A nanobody against a bifunctional adenosylcobinamide kinase

The starting design was a 115-residue nanobody (VHH) directed at the bifunctional adenosylcobinamide kinase/adenosylcobinamide-phosphate guanylyltransferase of Metabacillus fastidiosus. Every structure and binding effect described here was predicted by computation, not measured.

Target sequence: MHFVCGGAFQGKKKWVKSFYKLDDEQCRCFNGYSELVFPDLSSCNGIVIIEGIEMMIQSFGSVNARQEFRSILEQWMDWILSSVQNKLIIIGCEIGMGIVPLEKENRVWRDIVGWCYQDIAARASRVDKVWCGLAERLK

Starting binder sequence: QLQLVESGGGLVQAGGSMRLSCAASRNPDDFIVGWHRQAPGKQRELVAKIDISGTAYADSVKGRFTISRDNTKNTVYLQMNSLKVEDTAVYYCAAFGIGRFKQYWGQGTQVTVSS

Co-folded model of the target and the binder:
């Protein structure tokens, strides 16, 4: 599992496609800004890119969101191991760097997304941060 | 077009170690390479895989098996430690091109763990 993070509009998806030398027909893409639903990967084969993971996480209720997300990560890890060809790339936008939101609801979701990112990074075999189309490998 | 040759199998006592090698006819960096095993009467299972972005392991082998790559030799290794009788199987190397549909398989190598 490969986790790619960075600020909005940093060229994360473009970087991923360049890194793996992929065109649009060589991968299945899901976008959390288009659909607020976690994809069921059981019908997919090959390379899957999930972008806007922070939006999909926000589709949970705030109670148990982290545990629900961990359950999804377990299903996705099982999918990765179900075939040698299966590969998952998760793209997430960094949220709330350095500034605590004034509204409690926004702070709760910033914290939940942050905890979920820790859970992704702990399970990922590679983590990259993308800034201005350039990547720094963190793991 | 890609040829895979496994080696390093044989007989080992429980608790022992063994290293399998998968020699590729060309640089495997463009591939997802996996080690699979098939015990008698069981389905073939993926136990470990590696590509440019890292490794993944089945729960049954985590902490005991390590997959690695030496690109100077075009070889992928499976280091197997703390072997158990249930690790007895034919081990197969397989490769899948990133963004490609074709799979390549080796011939298999027998691993036998005696108690």
């Amino acid at each position: 599992m490969h986790f790619v993070c960075g600020g909005a509009f940093q060229g994360k998806k473009k970087w991923v496609k360049s890194f793996y030398k992929l065109d649009d027909e060589q991968c299945r893409c899901f976008n959390g800004y288009s659909e607020l639903v976690f994809p069921d990967l059981s019908s997919c084969n090959g390379i899957v890119i999930i972008e806007g993971i922070e939006m999909m996480i926000q589709s949970f209720g705030s109670v148990n969101a982290r545990q629900e997300f961990r359950s999804i990560l377990e299903q996705w890890m099982d999918w990765i191991l179900s075939s040698v060809q299966n590969k998952l790339i998760i793209i997430g936008c960094e949220i709330g760097m350095g500034i605590v939101p004034l509204e409690k609801e926004n702070r709760v979701w910033r914290d939940i997304v942050g905890w979920c990112y820790q859970d992704i990074a702990a399970r990922a075999s590679r983590v990259d941060k993308v800034w201005c189309g350039l990547a720094e490998r963190l793991k | 077009q890609l040829q895979l040759v496994e080696s390093g199998g044989g007989l080992v006592q429980a608790g022992g170690s063994m290293r399998l090698s998968c020699a590729a006819s060309r640089n495997p960096d463009d591939f997802i390479v996996g080690w699979h095993r098939q015990a008698p009467g069981k389905q073939r299972e993926l136990v470990a895989k590696i590509d440019i972005s890292g490794t993944a392991y089945a729960d049954s082998v985590k902490g005991r098996f390590t997959i690695s790559r030496d690109n100077t030799k075009n070889t992928v290794y499976l280091q197997m430690n703390s072997l158990k009788v249930e690790d007895t199987a034919v081990y197969y190397c397989a490769a899948f091109g990133i963004g490609r549909f074709k799979q390549y398989w080796g011939q298999g190598t027998q691993v036998t763990v005696s108690s």

Residues are numbered sequentially along each chain, not by an antibody scheme. The binder gathered Ile32 of CDR1, framework residues His36 and Leu46, and Phe96 of CDR3 around Val84 in a target loop. In CDR2, Lys49 hydrogen-bonded to the nearby target backbone, Asp51 formed a salt bridge with target Lys87, Ile52 rested against target Phe19 and Tyr20, and Ser53 supplied further hydrogen bonds. Each trial was compared with the best design up to that point, called the baseline.

Trial 1. The edit p.Gly99Arg replaced a CDR3 glycine whose backbone hydrogen-bonded to target Gln26. Predicted affinity increased relative to the starting design, and the variant became the baseline. Arg99 kept the backbone bond and lay against target Lys21, while binder Gln103 gained contact with target Val84 and binder Ile98 left target Tyr20. The added packing may have outweighed the cost of bringing like charges together.

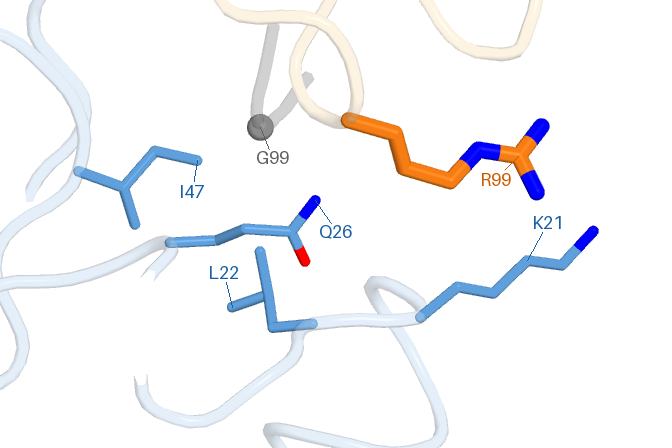
The p.Gly99Arg site, with the old residue in gray, the new side chain in orange, and target Lys21, Leu22, Gln26 and Ile47 in blue. Dashes in these pictures mark polar contacts in a single prediction; the description keeps to bonds found in a majority of the models.

Trial 2. In CDR3, p.Gln103Val replaced a residue that touched target Val84 and hydrogen-bonded to target Gln85. In silico, the edit raised affinity for the target, and it was kept. Val103 gave up the hydrogen bond but stayed against Val84, and binder Phe101 reached target Gly46. A compact nonpolar side chain probably suited the neighboring valine better than an amide did.

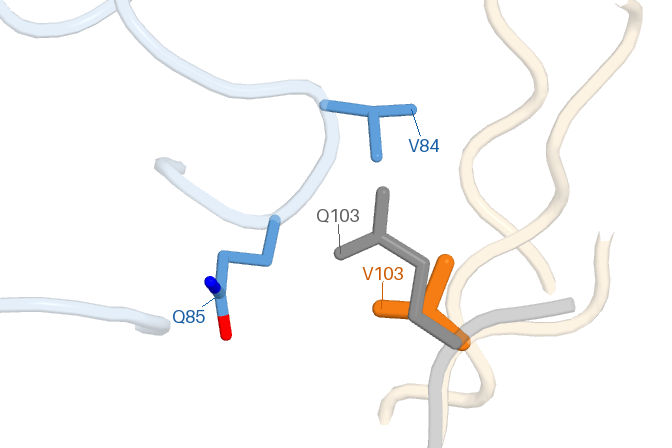
The edit p.Gln103Val beside target Val84 and Gln85.

Trial 3. The edit p.Phe31Asp changed a CDR1 residue with no lasting target contact. The variant was predicted to bind more strongly and was carried forward. Asp31 made no lasting contact either, so the contacts did not explain the gain.

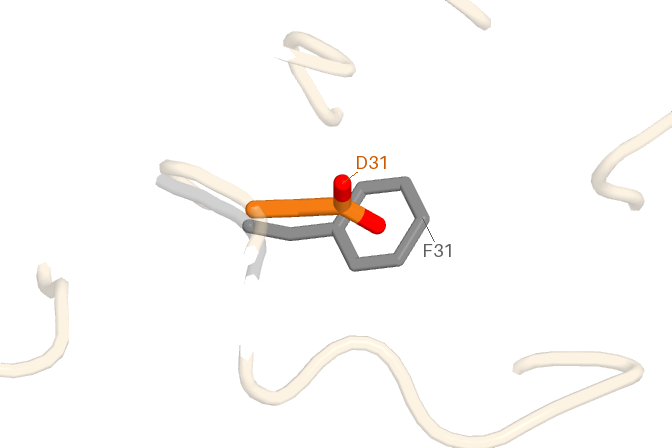
The p.Phe31Asp site, with no target residue near enough to draw.

Trial 4. The edit p.Phe96Tyr added a hydroxyl to the CDR3 ring that lay against target Val84 and Gln85. Relative to the baseline, it weakened the modelled association and was dropped. Tyr96 touched target Gly46 and Gln85 but no longer Val84, while binder Phe101 picked up target Gln26. Accommodating the hydroxyl may have drawn the ring away from its hydrophobic partner.

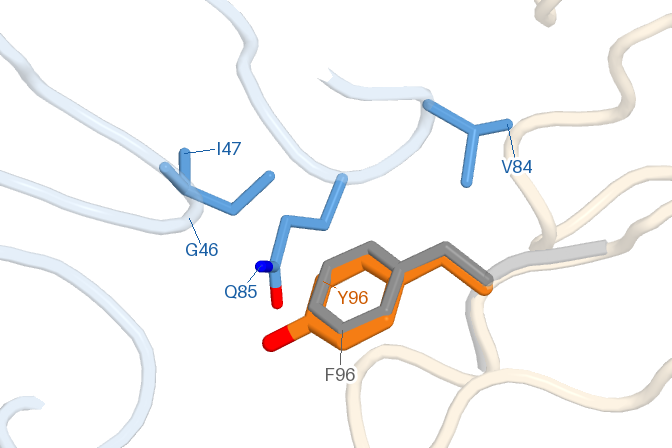
The edit p.Phe96Tyr among target Gly46, Ile47, Val84 and Gln85.

Trial 5. In CDR2, p.Ser53Ile replaced a serine that nestled against target His2, Tyr20 and Arg126, hydrogen-bonded to Tyr20 and Lys87, and made a backbone hydrogen bond to Ser125. The edit left the binder's predicted hold looser, so serine stayed. Ile53 touched target His2, Phe19, Tyr20, Ser125 and Arg126 but made none of the hydrogen bonds, and binder Asp51 lost its packing against Lys87. Broader packing apparently could not repay the lost polar interactions.

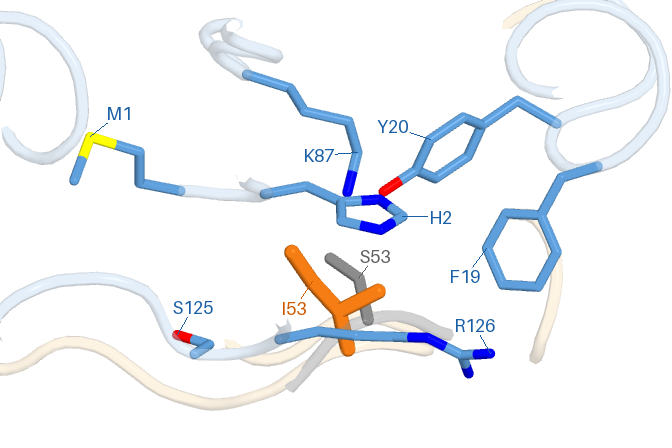
The edit p.Ser53Ile with target His2, Phe19, Tyr20, Lys87, Ser125 and Arg126.

Trial 6. The edit p.Phe96Ser removed the binder ring that met target Val84 and Gln85. Following this edit, the target was expected to be bound far worse than by the baseline, which remained in place. Ser96 retained only Gln85. New contacts from binder Ile32, Ile98 and Arg99 to target Gln85, Tyr20 and Gln26, respectively, did not compensate. Serine was probably too small and polar to cover Val84.

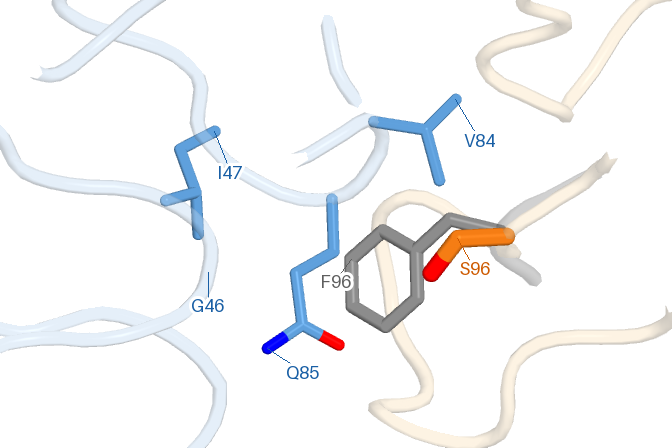
The edit p.Phe96Ser facing target Gly46, Ile47, Val84 and Gln85.

Trial 7. In CDR1, p.Ile32Tyr put an aromatic ring in place of a branched side chain that touched target Val84. Computed affinity decreased sharply relative to the baseline, and the edit was discarded. The variant could not be placed reliably on the target, so its contacts were unknown. One possibility was that the space beside Val84 required the shape of isoleucine.

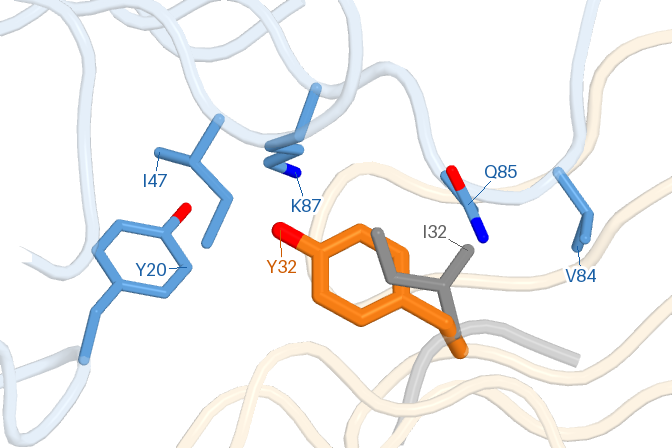
The edit p.Ile32Tyr near target Tyr20, Ile47, Val84, Gln85 and Lys87.

Trial 8. The edit p.Lys49Met replaced the CDR2 lysine that leaned on target Ile80 and hydrogen-bonded to the backbone of Ile80, Ser83 and Asn86. In silico, it lowered affinity greatly, and lysine was retained. Met49 touched only target Val84, with which binder Val103 lost contact. Backbone carbonyls at the end of a helix are good partners for an ammonium group, and methionine's inability to donate hydrogen bonds to them likely explained the loss.

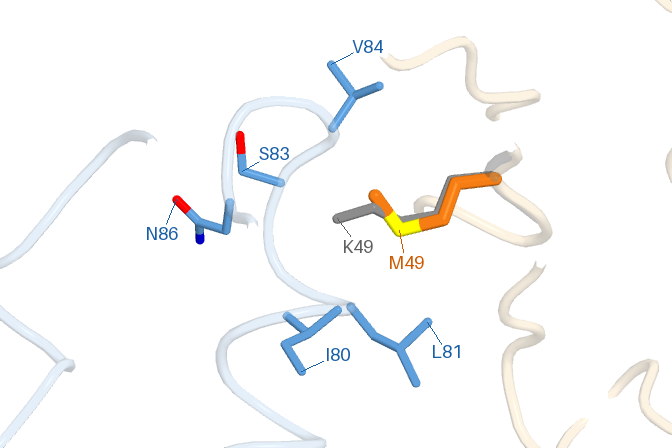
The edit p.Lys49Met alongside target Ile80, Leu81, Ser83, Val84 and Asn86.

Trial 9. The edits p.Pro28Ile in CDR1 and p.Gly97Asp in CDR3 came together, at positions without persistent target contact. The double variant was predicted to bind more strongly and became the baseline. Neither new residue engaged the target steadily, but binder Lys49 gained contact with target Val84, and binder Phe101 with target Asn45. Replacing proline and glycine can alter loop conformation, so the effect may have been indirect. Neither edit could be credited alone.

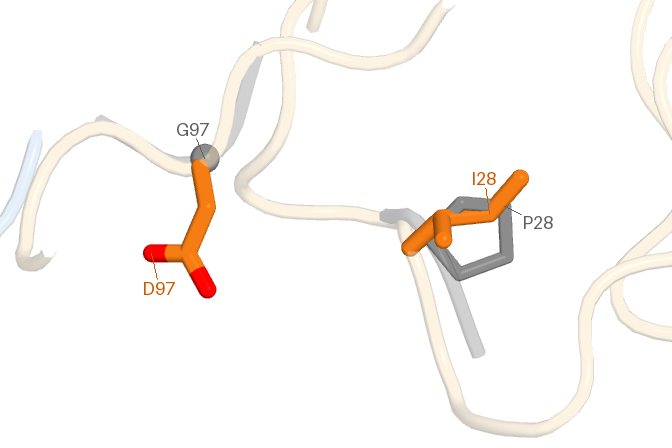
The p.Pro28Ile and p.Gly97Asp sites, with no target residue within drawing range.

Trial 10. The edit p.Ser53Arg put a long, charged side chain where the binder's serine hydrogen-bonded to target Tyr20, Lys87 and Ser125. Relative to the baseline, it severely weakened the predicted association and was not kept. No dependable model of the complex emerged. Arginine may have been too large for the site, and its charge poorly suited to target Lys87 and Arg126.

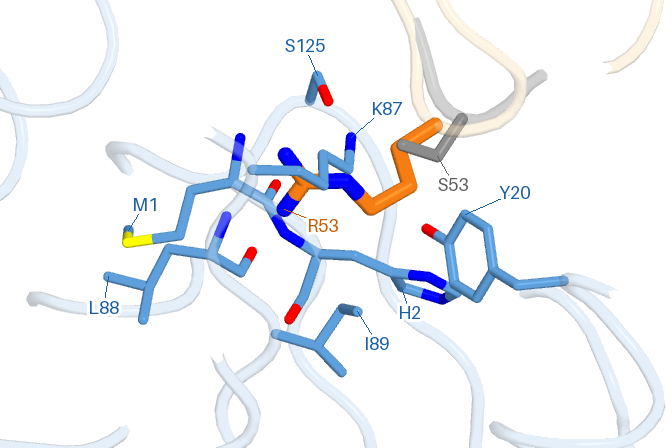
The p.Ser53Arg variant laid onto the baseline's pose, near target His2, Tyr20, Lys87 and Ser125.

Trial 11. The edit p.Ile32Leu exchanged the binder's isoleucine beside target Val84 for its isomer. It left the computed hold on the target much looser, and the baseline stood. As with tyrosine here, the binding geometry was too uncertain to assign contacts. Since leucine preserved size and hydrophobicity, the branch at isoleucine's beta carbon may have mattered, either for packing or for the shape of CDR1.

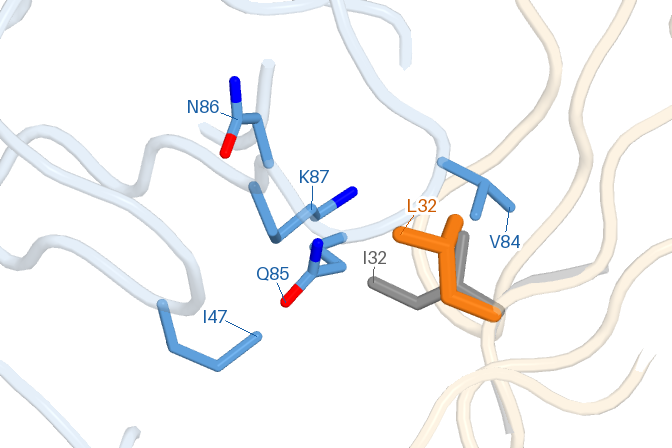
The p.Ile32Leu variant laid onto the baseline's pose, near target Ile47, Val84, Gln85, Asn86 and Lys87.

Trial 12. The edit p.Ser53Tyr set a hydroxyl on a bulky ring in place of the binder serine bonded to target Tyr20, Lys87 and Ser125. Following the edit, the target was expected to be bound far worse, so serine remained. Modelling gave no trustworthy arrangement of the two proteins. A hydroxyl held so far from the backbone probably could not stand in for that of serine.

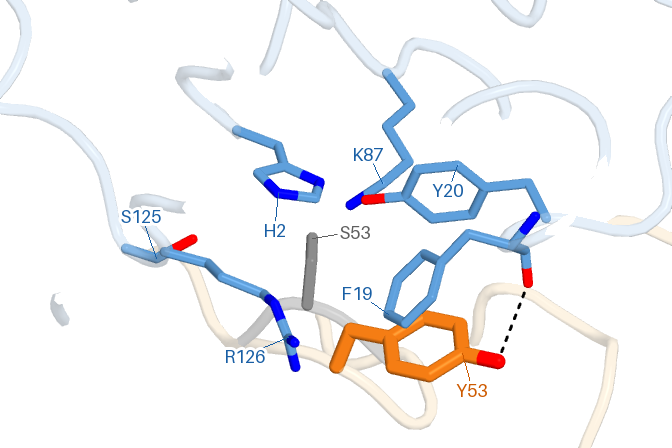
The edit p.Ser53Tyr among target His2, Phe19, Tyr20, Lys87, Ser125 and Arg126.

Trial 13. The edit p.Phe96Leu substituted an aliphatic side chain for the binder ring, which by then contacted target Gly46, Val84 and Gln85. Predicted affinity fell far below that of the baseline, and the edit was dropped. Leu96 reached only Gln85. Binder Phe101 lost target Asn45, although binder Arg99 regained a backbone hydrogen bond to target Gln26. Like tyrosine and serine, leucine missed Val84, suggesting that this position needed the reach and shape of an unsubstituted ring.

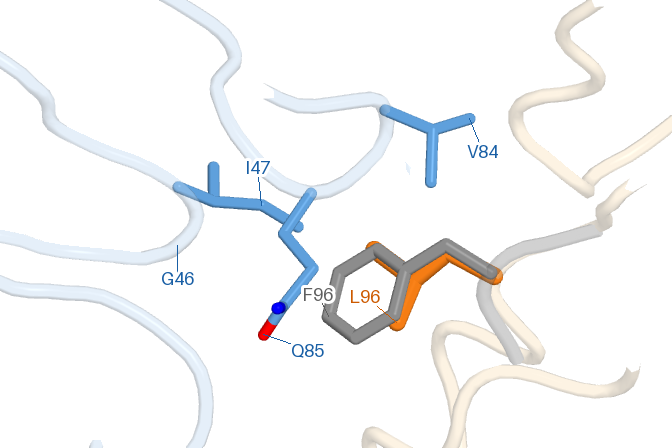
The edit p.Phe96Leu beside target Gly46, Ile47, Val84 and Gln85.

Trial 14. The edit p.Ser53Ile recurred on the newer baseline, where the binder's serine still bonded to target Tyr20, Lys87 and Ser125. In silico, it again lowered affinity and was set aside. Ile53 made the same contacts as in trial 5, without hydrogen bonds, and binder Lys49 lost touch with target Val84. The repeated result suggested that the preference for serine was local to this site.

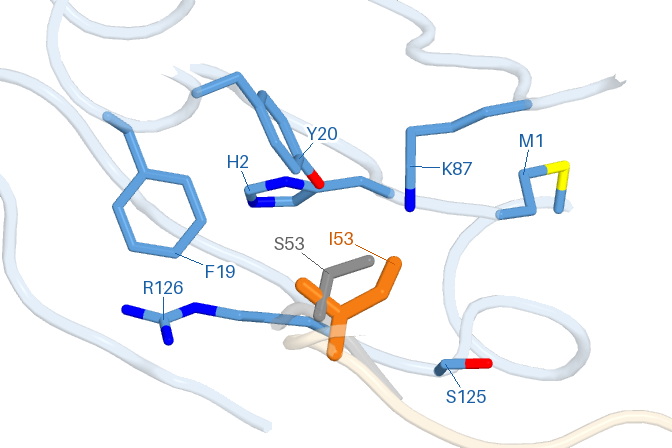
The p.Ser53Ile site with target His2, Phe19, Tyr20, Lys87, Ser125 and Arg126.

Trial 15. In CDR1, p.Val33Lys changed a residue that only grazed target Val84. The variant was predicted to bind about as strongly as the baseline and was not adopted. Lys33 also merely brushed Val84, so this side chain probably contributed little to the interface.

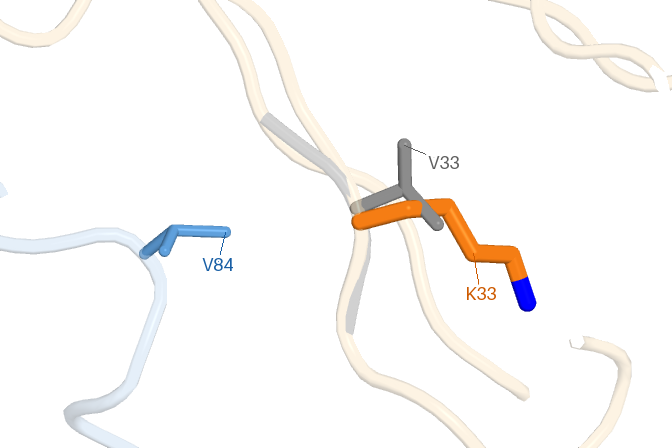
The edit p.Val33Lys near target Val84.

The best design overall came from trial 9 and carried p.Pro28Ile, p.Phe31Asp, p.Gly97Asp, p.Gly99Arg and p.Gln103Val. It was predicted to bind far better than the starting design, and its interface was modelled with confidence.

Final binder sequence: QLQLVESGGGLVQAGGSMRLSCAASRNIDDDIVGWHRQAPGKQRELVAKIDISGTAYADSVKGRFTISRDNTKNTVYLQMNSLKVEDTAVYYCAAFDIRRFKVYWGQGTQVTVSS

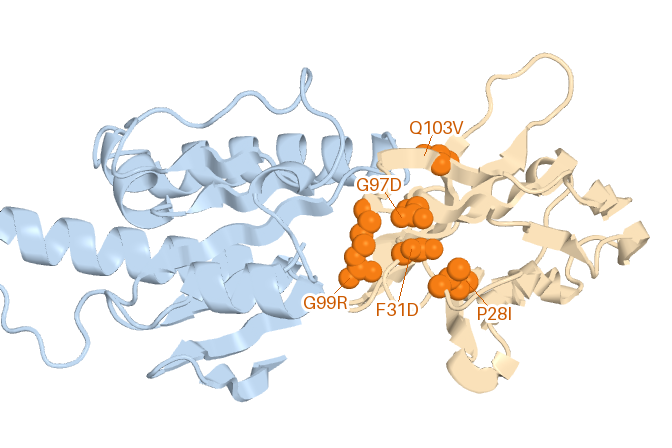
The whole final complex, with the target in pale blue, the binder in pale orange, and side chains that differ from the start as orange spheres.

Against this target, the predictions favored a closely fitted, largely nonpolar surround for target Val84, with isoleucine at binder position 32, phenylalanine at 96 and valine at 103. They also favored two polar anchors on the binder: Lys49 for the target backbone at Ile80, Ser83 and Asn86, and the small Ser53 for target Tyr20, Lys87 and Ser125. The final model included salt bridges from binder Asp30 and Asp51 to target Lys21 and Lys87, respectively, and packing by binder His36, Leu46, Ile52, Ile98 and Phe101, although no trial edited those residues.

Apart from Val103, the predicted gains came at the margins of the interface or outside it, from binder Arg99, Asp31, and Ile28 together with Asp97. The predictions argued against adding bulk at binder position 53, removing the amine at 49, or reshaping 32 and 96, where even conservative replacements were unfavorable.